Student: The target is a CYTH domain-containing protein from Meloidogyne: MDNNKSICHKNNNNKIILKSFLPLFRFAQTKRYLSVKIKVNDEEEAMQWKLFSLTDSLGLVTTSEEIFYRVPKGQLKIRFAHPGKDIGELISISVQNSSIDHDSKSLGKFLHFFEARTSTLKEAGQFRHTLGLCLEELAIIRKKRKTFILGSVNFHLDIVDGLGTFLDIEIHPQEKNDKIDENKLFFKAQELLKQLNISTNSLLFYSSYLELFLRGEEKREESDESAFSDESVAT

The starting design is a 73-residue minibinder: GFEEEERTFDEFEAELLRRIASSGGKAKKDLEMYLDALRLFRRKFRRRVREGEFDKAMELFNYMKEMMQEKLK

Here is the predicted structure of the unmutated complex.
């Protein structure tokens, strides 16, 4: 196949569906965005209705398996999100240094600026096998994701195997530009959290499911002690 | 207009209210949430009809209908 548009195209009157898939099938795309993750616990359906109310979006459901590799910098993963097809995405994510001076009372410590580069892989299973001969597979994270879109904001309601249910809010600049106004994205995040009535106690200090997975192993051990002896765990 | 769809909304609301009246605890709380969702769907459905977006209105109605049929099994 000389391109992946066979998934994106319908032969007739479904241009809206095609538009919905175009951002997901960009080749060699680099995106910079602000991210915040929220622990939803047992309130998944309530959050779903809040998001429907806010976005007027029914939510696009995807299921994915992501293989994370041990690398010296950033995060490298292969994402499989197309059942029955040997197509994947190679994704590198780096944390961007924020120029915003955050104090300890602000939301800044929960908001992370990322730069992500995504490339489409053909024969992704063979590529994964090859990488596995050379790189340690650090984790495999499986999730079911429902995505609600409001302009340049993506709300991902995620059920992550073994970790629980989360809301991941990704705020993208409205236009592709070289200068991101971090204050605008920060303010937008504050407004959205207020509109969704999300408590700071629900915000996650770590914004990666890999980090949550690794910390989750430690949290199962800490129920006996760390609530008493170590208060550095984020809420 | 959309008399069949409005009748369907009425029927779901009546069933939810009936079940709420005979339930307690978490089951009642869940049913109240479904009632709130039904009313939200109804408002958005009516808005789309007023704005002439009939295909989108029906898509939203059919999604609501399937969801409520599953929750009220």
């Amino acid at each position: 196949m000389d391109n992946n548009k066979s998934i994106c195209h319908k032969n007739n009157n479904n241009k809206i569906i095609l538009k919905s898939f175009l951002p997901l099938f960009r080749f060699a795309q680099t995106k910079r965005y602000l991210s915040v993750k929220i622990k939803v616990n047992d309130e998944e359906e309530a959050m779903q209705w809040k998001l429907f109310s806010l976005t007027d979006s029914l939510g696009l459901v995807t299921t994915s398996e992501e293989i994370f590799y041990r690398v010296p910098k950033g995060q490298l993963k292969i994402r499989f999100a197309h059942p029955g097809k040997d197509i994947g995405e190679l994704i590198s994510i780096s944390v961007q240094n924020s120029s915003i001076d955050h104090d300890s009372k602000s939301l800044g410590k929960f908001l992370h600026f990322f730069e992500a580069r995504t490339s489409t892989l053909k024969e992704a299973g063979q590529f994964r096998h090859t990488l596995g001969l050379c790189l340690e597979e650090l984790a495999i994270i499986r999730k079911k994701r429902k995505t609600f879109i409001l302009g340049s904001v993506n709300f991902h309601l995620d059920i992550v195997d073994g970790l629980g249910t989360f809301l991941d809010i990704e705020i993208h600049p409205q236009e592709k530009n070289d200068k991101i106004d971090e204050n605008k994205l920060f303010f937008k995040a504050q407004e959205l959290l207020k509109q969704l009535n999300i408590s700071t106690n629900s915000l996650l200090f770590y914004s990666s499911y890999l980090e949550l997975f690794l910390r989750g192993e430690e949290k199962r051990e800490e129920s006996d002690e760390s609530a008493f002896s170590d208060e550095s765990v984020a809420t | 207009g959309f008399e069949e769809e409005e009748r369907t909304f009425d029927e779901f609301e009546a069933e939810l209210l009936r079940r709420i009246a005979s339930s307690g605890g978490k089951a009642k709380k869940d049913l109240e949430m479904y009632l709130d969702a039904l009313r939200l769907f109804r408002r958005k459905f009516r808005r789309r009809v007023r704005e002439g977006e009939f295909d989108k209105a029906m898509e939203l109605f059919n999604y609501m209908k399937e969801m409520m049929q599953e929750k009220l099994k």

How does it sit on the target?

Tutor: Its second and third helices lie against a helical stretch of the target and the adjoining loop. Binder residues including A37, L40, F41, L60 and M67 gather around the target's W49 and F52. On one side, binder Y34 and K71 reach target E45; on the other, binder K44, R47 and R48 pair with target D56. The structures are computed, not measured, and so is every effect, which comes from comparing predicted interfaces. Each mutant is judged against the parent, the best design so far.

Student: What happens with I20L, K44E and D55E together? Binder I20 and D55 have no steady target contact, while K44 rests on target F52 and forms a salt bridge with D56.

Tutor: Predicted affinity is lower, and the mutant has no reliable pose. An acid facing target D56 is a plausible cause, but this mutant cannot separate the three substitutions.

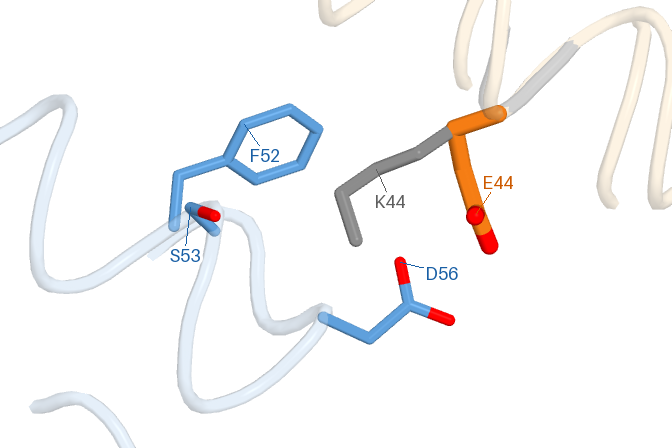
K44E on the parent's pose near target F52, S53 and D56, with the old side chain gray, the new one orange and target residues blue. Each close-up shows one of several predicted models, with close polar atoms joined by dashes; the discussion ignores those that don't recur across predictions.

Student: Binder R47 also has a salt bridge with target D56. What does R47Y do?

Tutor: It reduces predicted binding and leaves the binder's placement uncertain. Tyrosine has no positive charge, so the likely cost is the lost pairing with the aspartate.

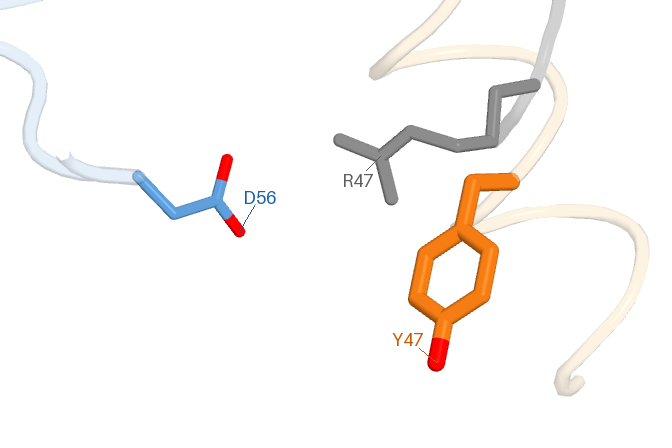
R47Y beside target D56.

Student: How about M33L? The methionine lies against target E45, A46 and W49.

Tutor: Predicted binding is essentially unchanged, so the parent stays. Leucine keeps A46 and W49 but loses E45, and target L58 now meets binder F41 instead of E59. A somewhat shorter hydrophobic side chain seems to serve about as well here.

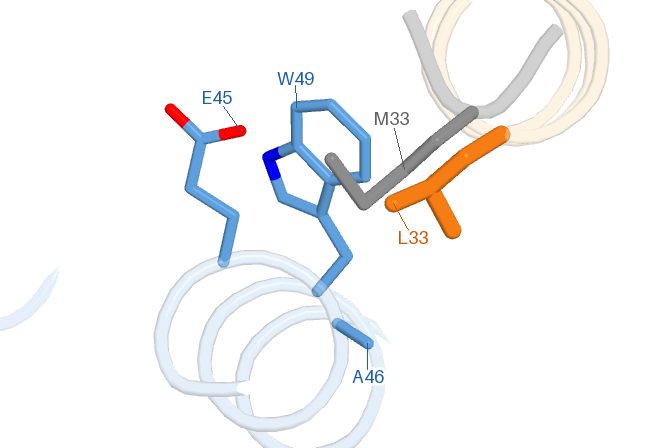
M33L with target E45, A46 and W49.

Student: Its neighbor Y34 makes a hydrogen bond to target E45. What about Y34V?

Tutor: Predicted affinity falls, and no dependable pose emerges. Valine has neither the reach nor the hydroxyl of tyrosine, so it presumably leaves the glutamate without that partner.

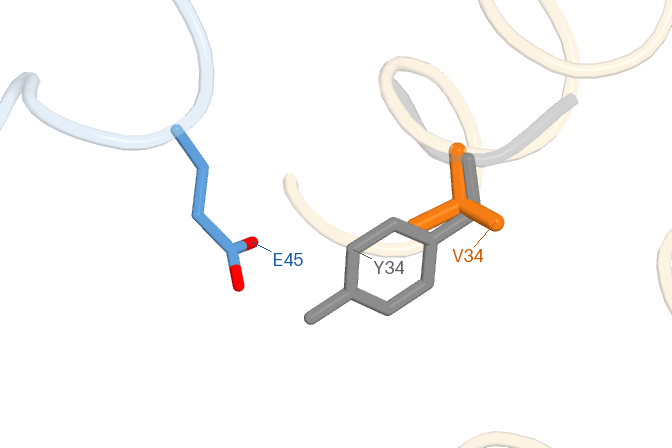
Y34V on the parent's pose, near target E45.

Student: Binder K71 forms a salt bridge with that same glutamate. How does K71H fare?

Tutor: Predicted binding is reduced, with no clear placement on the target. Histidine is shorter and mostly uncharged at neutral pH, probably making it a poor stand-in for lysine opposite E45.

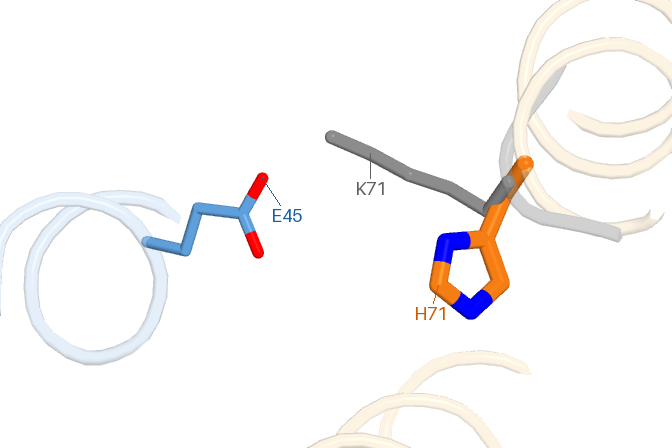
K71H on the parent's pose, near target E45.

Student: And M33G, replacing the methionine that touches target E45, A46 and W49?

Tutor: This mutant has lower predicted affinity and an uncertain pose. Glycine offers no side chain to pack and tends to loosen helices. Either could explain why leucine is tolerated here and glycine is not.

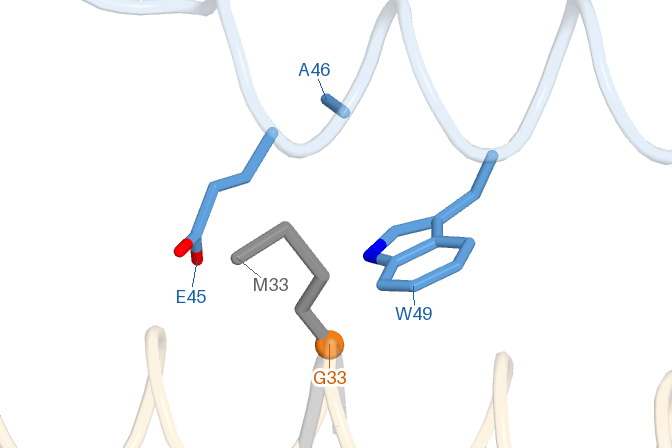
M33G on the parent's pose, with target E45, A46 and W49.

Student: What does K44E do alone, given the lysine's contacts with target F52 and D56?

Tutor: Predicted binding is reduced, again without a reliable pose. So this substitution is harmful in the model even without I20L and D55E. Reversing the charge likely turns attraction to D56 into repulsion.

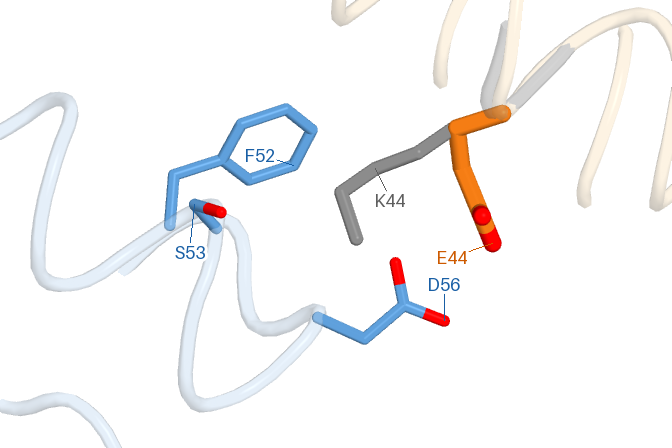
K44E on the parent's pose, with target F52, S53 and D56.

Student: Binder L40 sits against target F52 and S53. What comes of L40I?

Tutor: Predicted affinity is higher, and this mutant becomes the parent. Isoleucine touches the same residues, so the contacts do not explain the gain. Its branch lies closer to the backbone, which may subtly alter the fit.

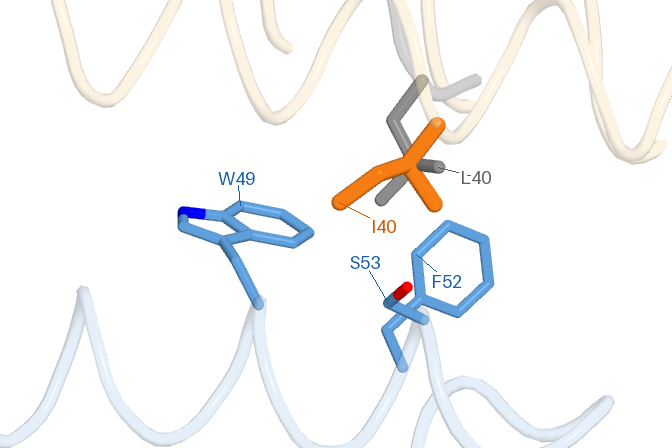
L40I with target W49, F52 and S53.

Student: In this parent, R48 only grazes target D56. How does R48Y compare?

Tutor: Its predicted affinity is lower, and the model cannot place it with confidence. So faint a contact hardly accounts for that. Perhaps positive charge near D56 helps from a distance, or the ring fits poorly.

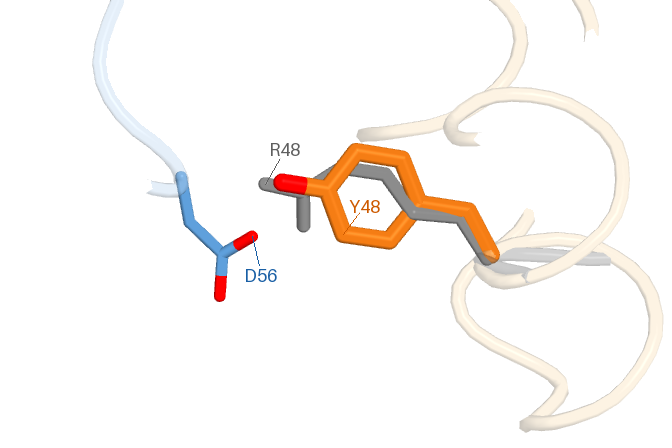
R48Y on the parent's pose, near target D56.

Student: And R48K, at that same lightly touching arginine?

Tutor: Predicted binding is about the same, and the parent keeps R48. The lysine makes no steady target contact, so a direct bridge seems dispensable here. Keeping a flexible, positive side chain may be what separates it from tyrosine.

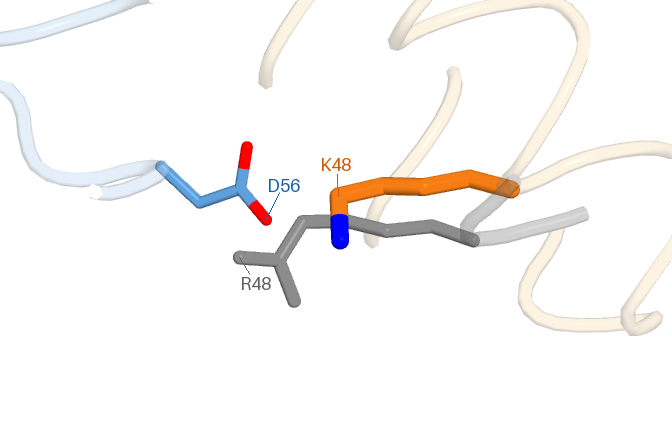
R48K near target D56.

Student: Binder F41 now nestles against target W49, F52 and L58. What is the effect of F41L?

Tutor: Predicted affinity is far lower, with no trustworthy pose. Leucine is still hydrophobic, but it is smaller and lacks a flat ring. It probably cannot fill the space among those target side chains.

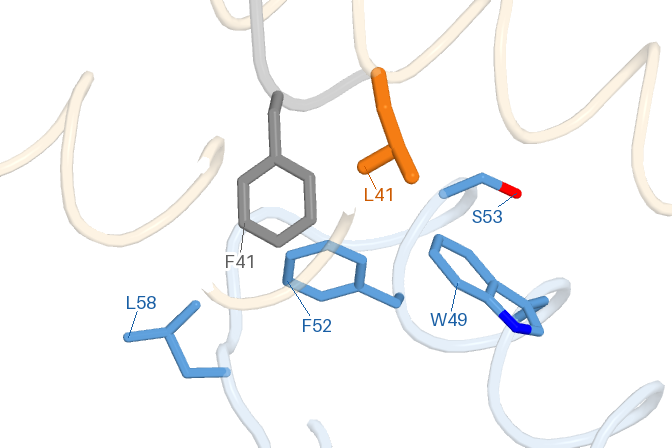
F41L with target W49, F52, S53 and L58.

Student: What about K44L? In this parent the lysine lies along target F52 and S53, hydrogen-bonds to the backbone of F52 and T55, and bridges to D56.

Tutor: Predicted binding is sharply reduced and the placement is uncertain. Leucine could supply some packing, but neither the hydrogen bonds nor the salt bridge. Taken with K44E, this suggests the position needs lysine's positive tip, beyond merely avoiding an acid.

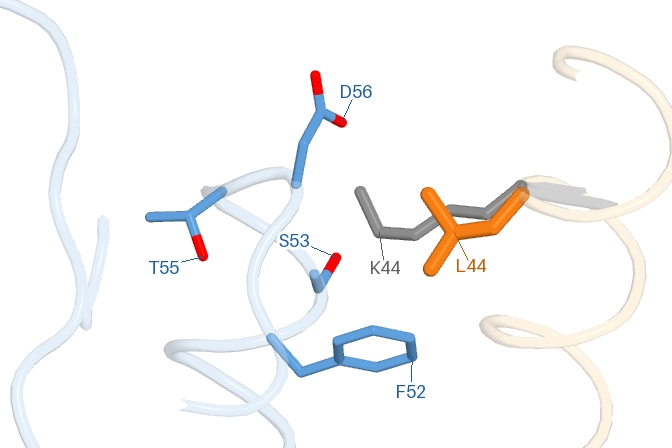
K44L on the parent's pose, with target F52, S53, T55 and D56.

Student: Binder I40 contacts target F52 and S53. How does I40R do?

Tutor: Predicted affinity drops, and no convincing pose is found. Arginine puts a long, charged side chain against the phenylalanine, where the compact hydrocarbon of leucine or isoleucine seems to fit better.

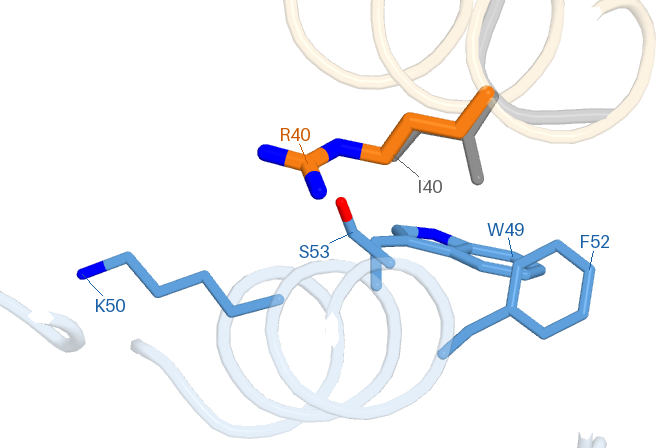
I40R on the parent's pose, with target W49, K50, F52 and S53.

Student: On the third helix, binder L60 touches target F52. What happens with L60F?

Tutor: Predicted binding is greatly improved, making this the new parent. The phenylalanine keeps F52 and also reaches target D56 and L58. The larger ring likely fills space between the target's helix and loop that leucine leaves open.

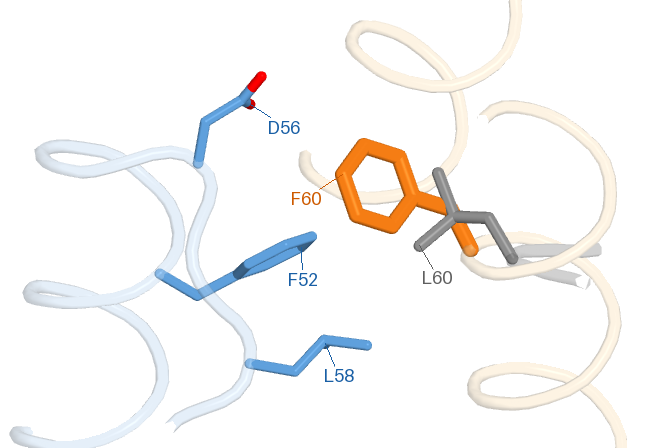
L60F with target F52, D56 and L58.

Student: Binder Y63 now hydrogen-bonds to target Q48 and leans on W49 and L58. What about Y63M?

Tutor: Predicted affinity is much lower, and the pose is unreliable. Methionine gives up both the ring and the hydroxyl, so weaker packing, the lost hydrogen bond or both could be responsible.

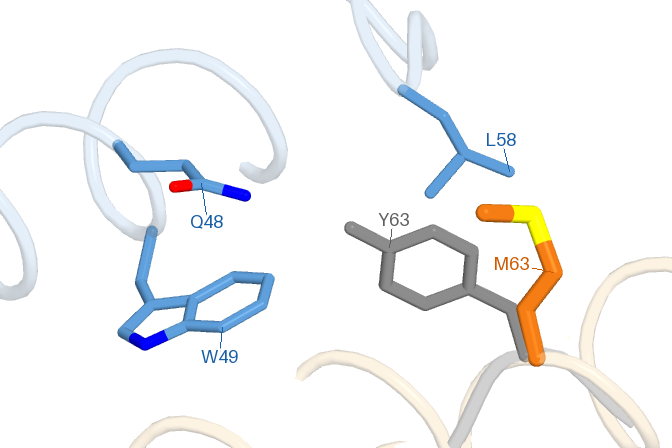
Y63M on the parent's pose, with target Q48, W49 and L58.

Student: What if I40R, R48K and Y63R come together? I40 touches target F52 and S53, R48 bridges to D56 in this parent, and Y63 meets Q48, W49 and L58.

Tutor: There is a large reduction in predicted binding, with no settled placement. On the previous parent, I40R alone lowers predicted affinity and R48K is neutral. Y63R removes the same ring as Y63M, so positions 40 and 63 are the likelier causes, though their shares are unknown.

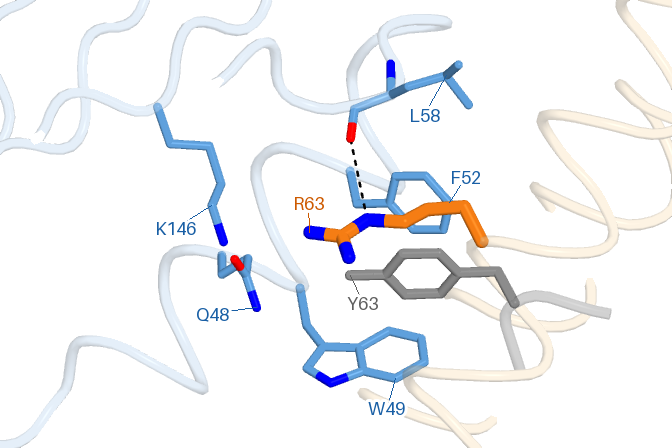
Y63R with target Q48, W49, F52, L58 and K146.

Student: How about A37V, I40L and K65D together? A37 touches target W49, I40 touches F52 and S53, and K65 has no steady target contact.

Tutor: Predicted affinity is higher, and all three are carried forward. V37 and L40 keep the same partners, D65 makes no steady contact, and binder M33 no longer touches W49. Valine may cover the tryptophan more fully, but no substitution can be credited alone. Position 40 returns to leucine, so isoleucine's earlier advantage may depend on its neighbors or be outweighed here.

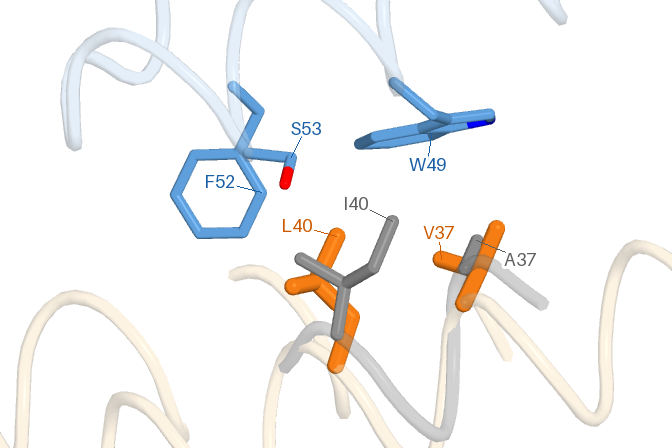
I40L and A37V with target W49, F52 and S53.

Student: Which design is best overall?

Tutor: That last mutant, with this sequence: GFEEEERTFDEFEAELLRRIASSGGKAKKDLEMYLDVLRLFRRKFRRRVREGEFDKAMEFFNYMDEMMQEKLK

It differs from the start by A37V, L60F and K65D. Its predicted affinity is far higher than the starting design's, and its interface is modelled with confidence.

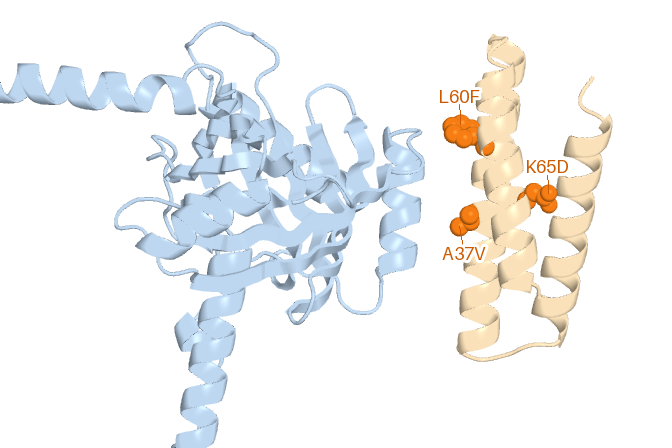
The whole final complex, with the target pale blue, the binder pale orange and side chains that differ from the start as orange spheres.

Student: So what does this target want from a binder?

Tutor: The predictions favor an aromatic center over the target's W49, F52 and L58: phenylalanine at binder positions 41 and 60, and tyrosine at 63. Around it they favor hydrophobic side chains, with leucine or isoleucine at 40 and methionine or leucine at 33. Valine at 37 is compatible, though never tested alone.

At the edges, they favor partners for the target's acids. Binder K44 and R47 serve target D56, with arginine or lysine nearby at 48, while binder Y34 and K71 serve target E45.

They argue against giving up the rings at 41 or 63, putting arginine at 40 or glycine at 33, removing or reversing the positive charges facing D56, and shortening the side chains that reach E45.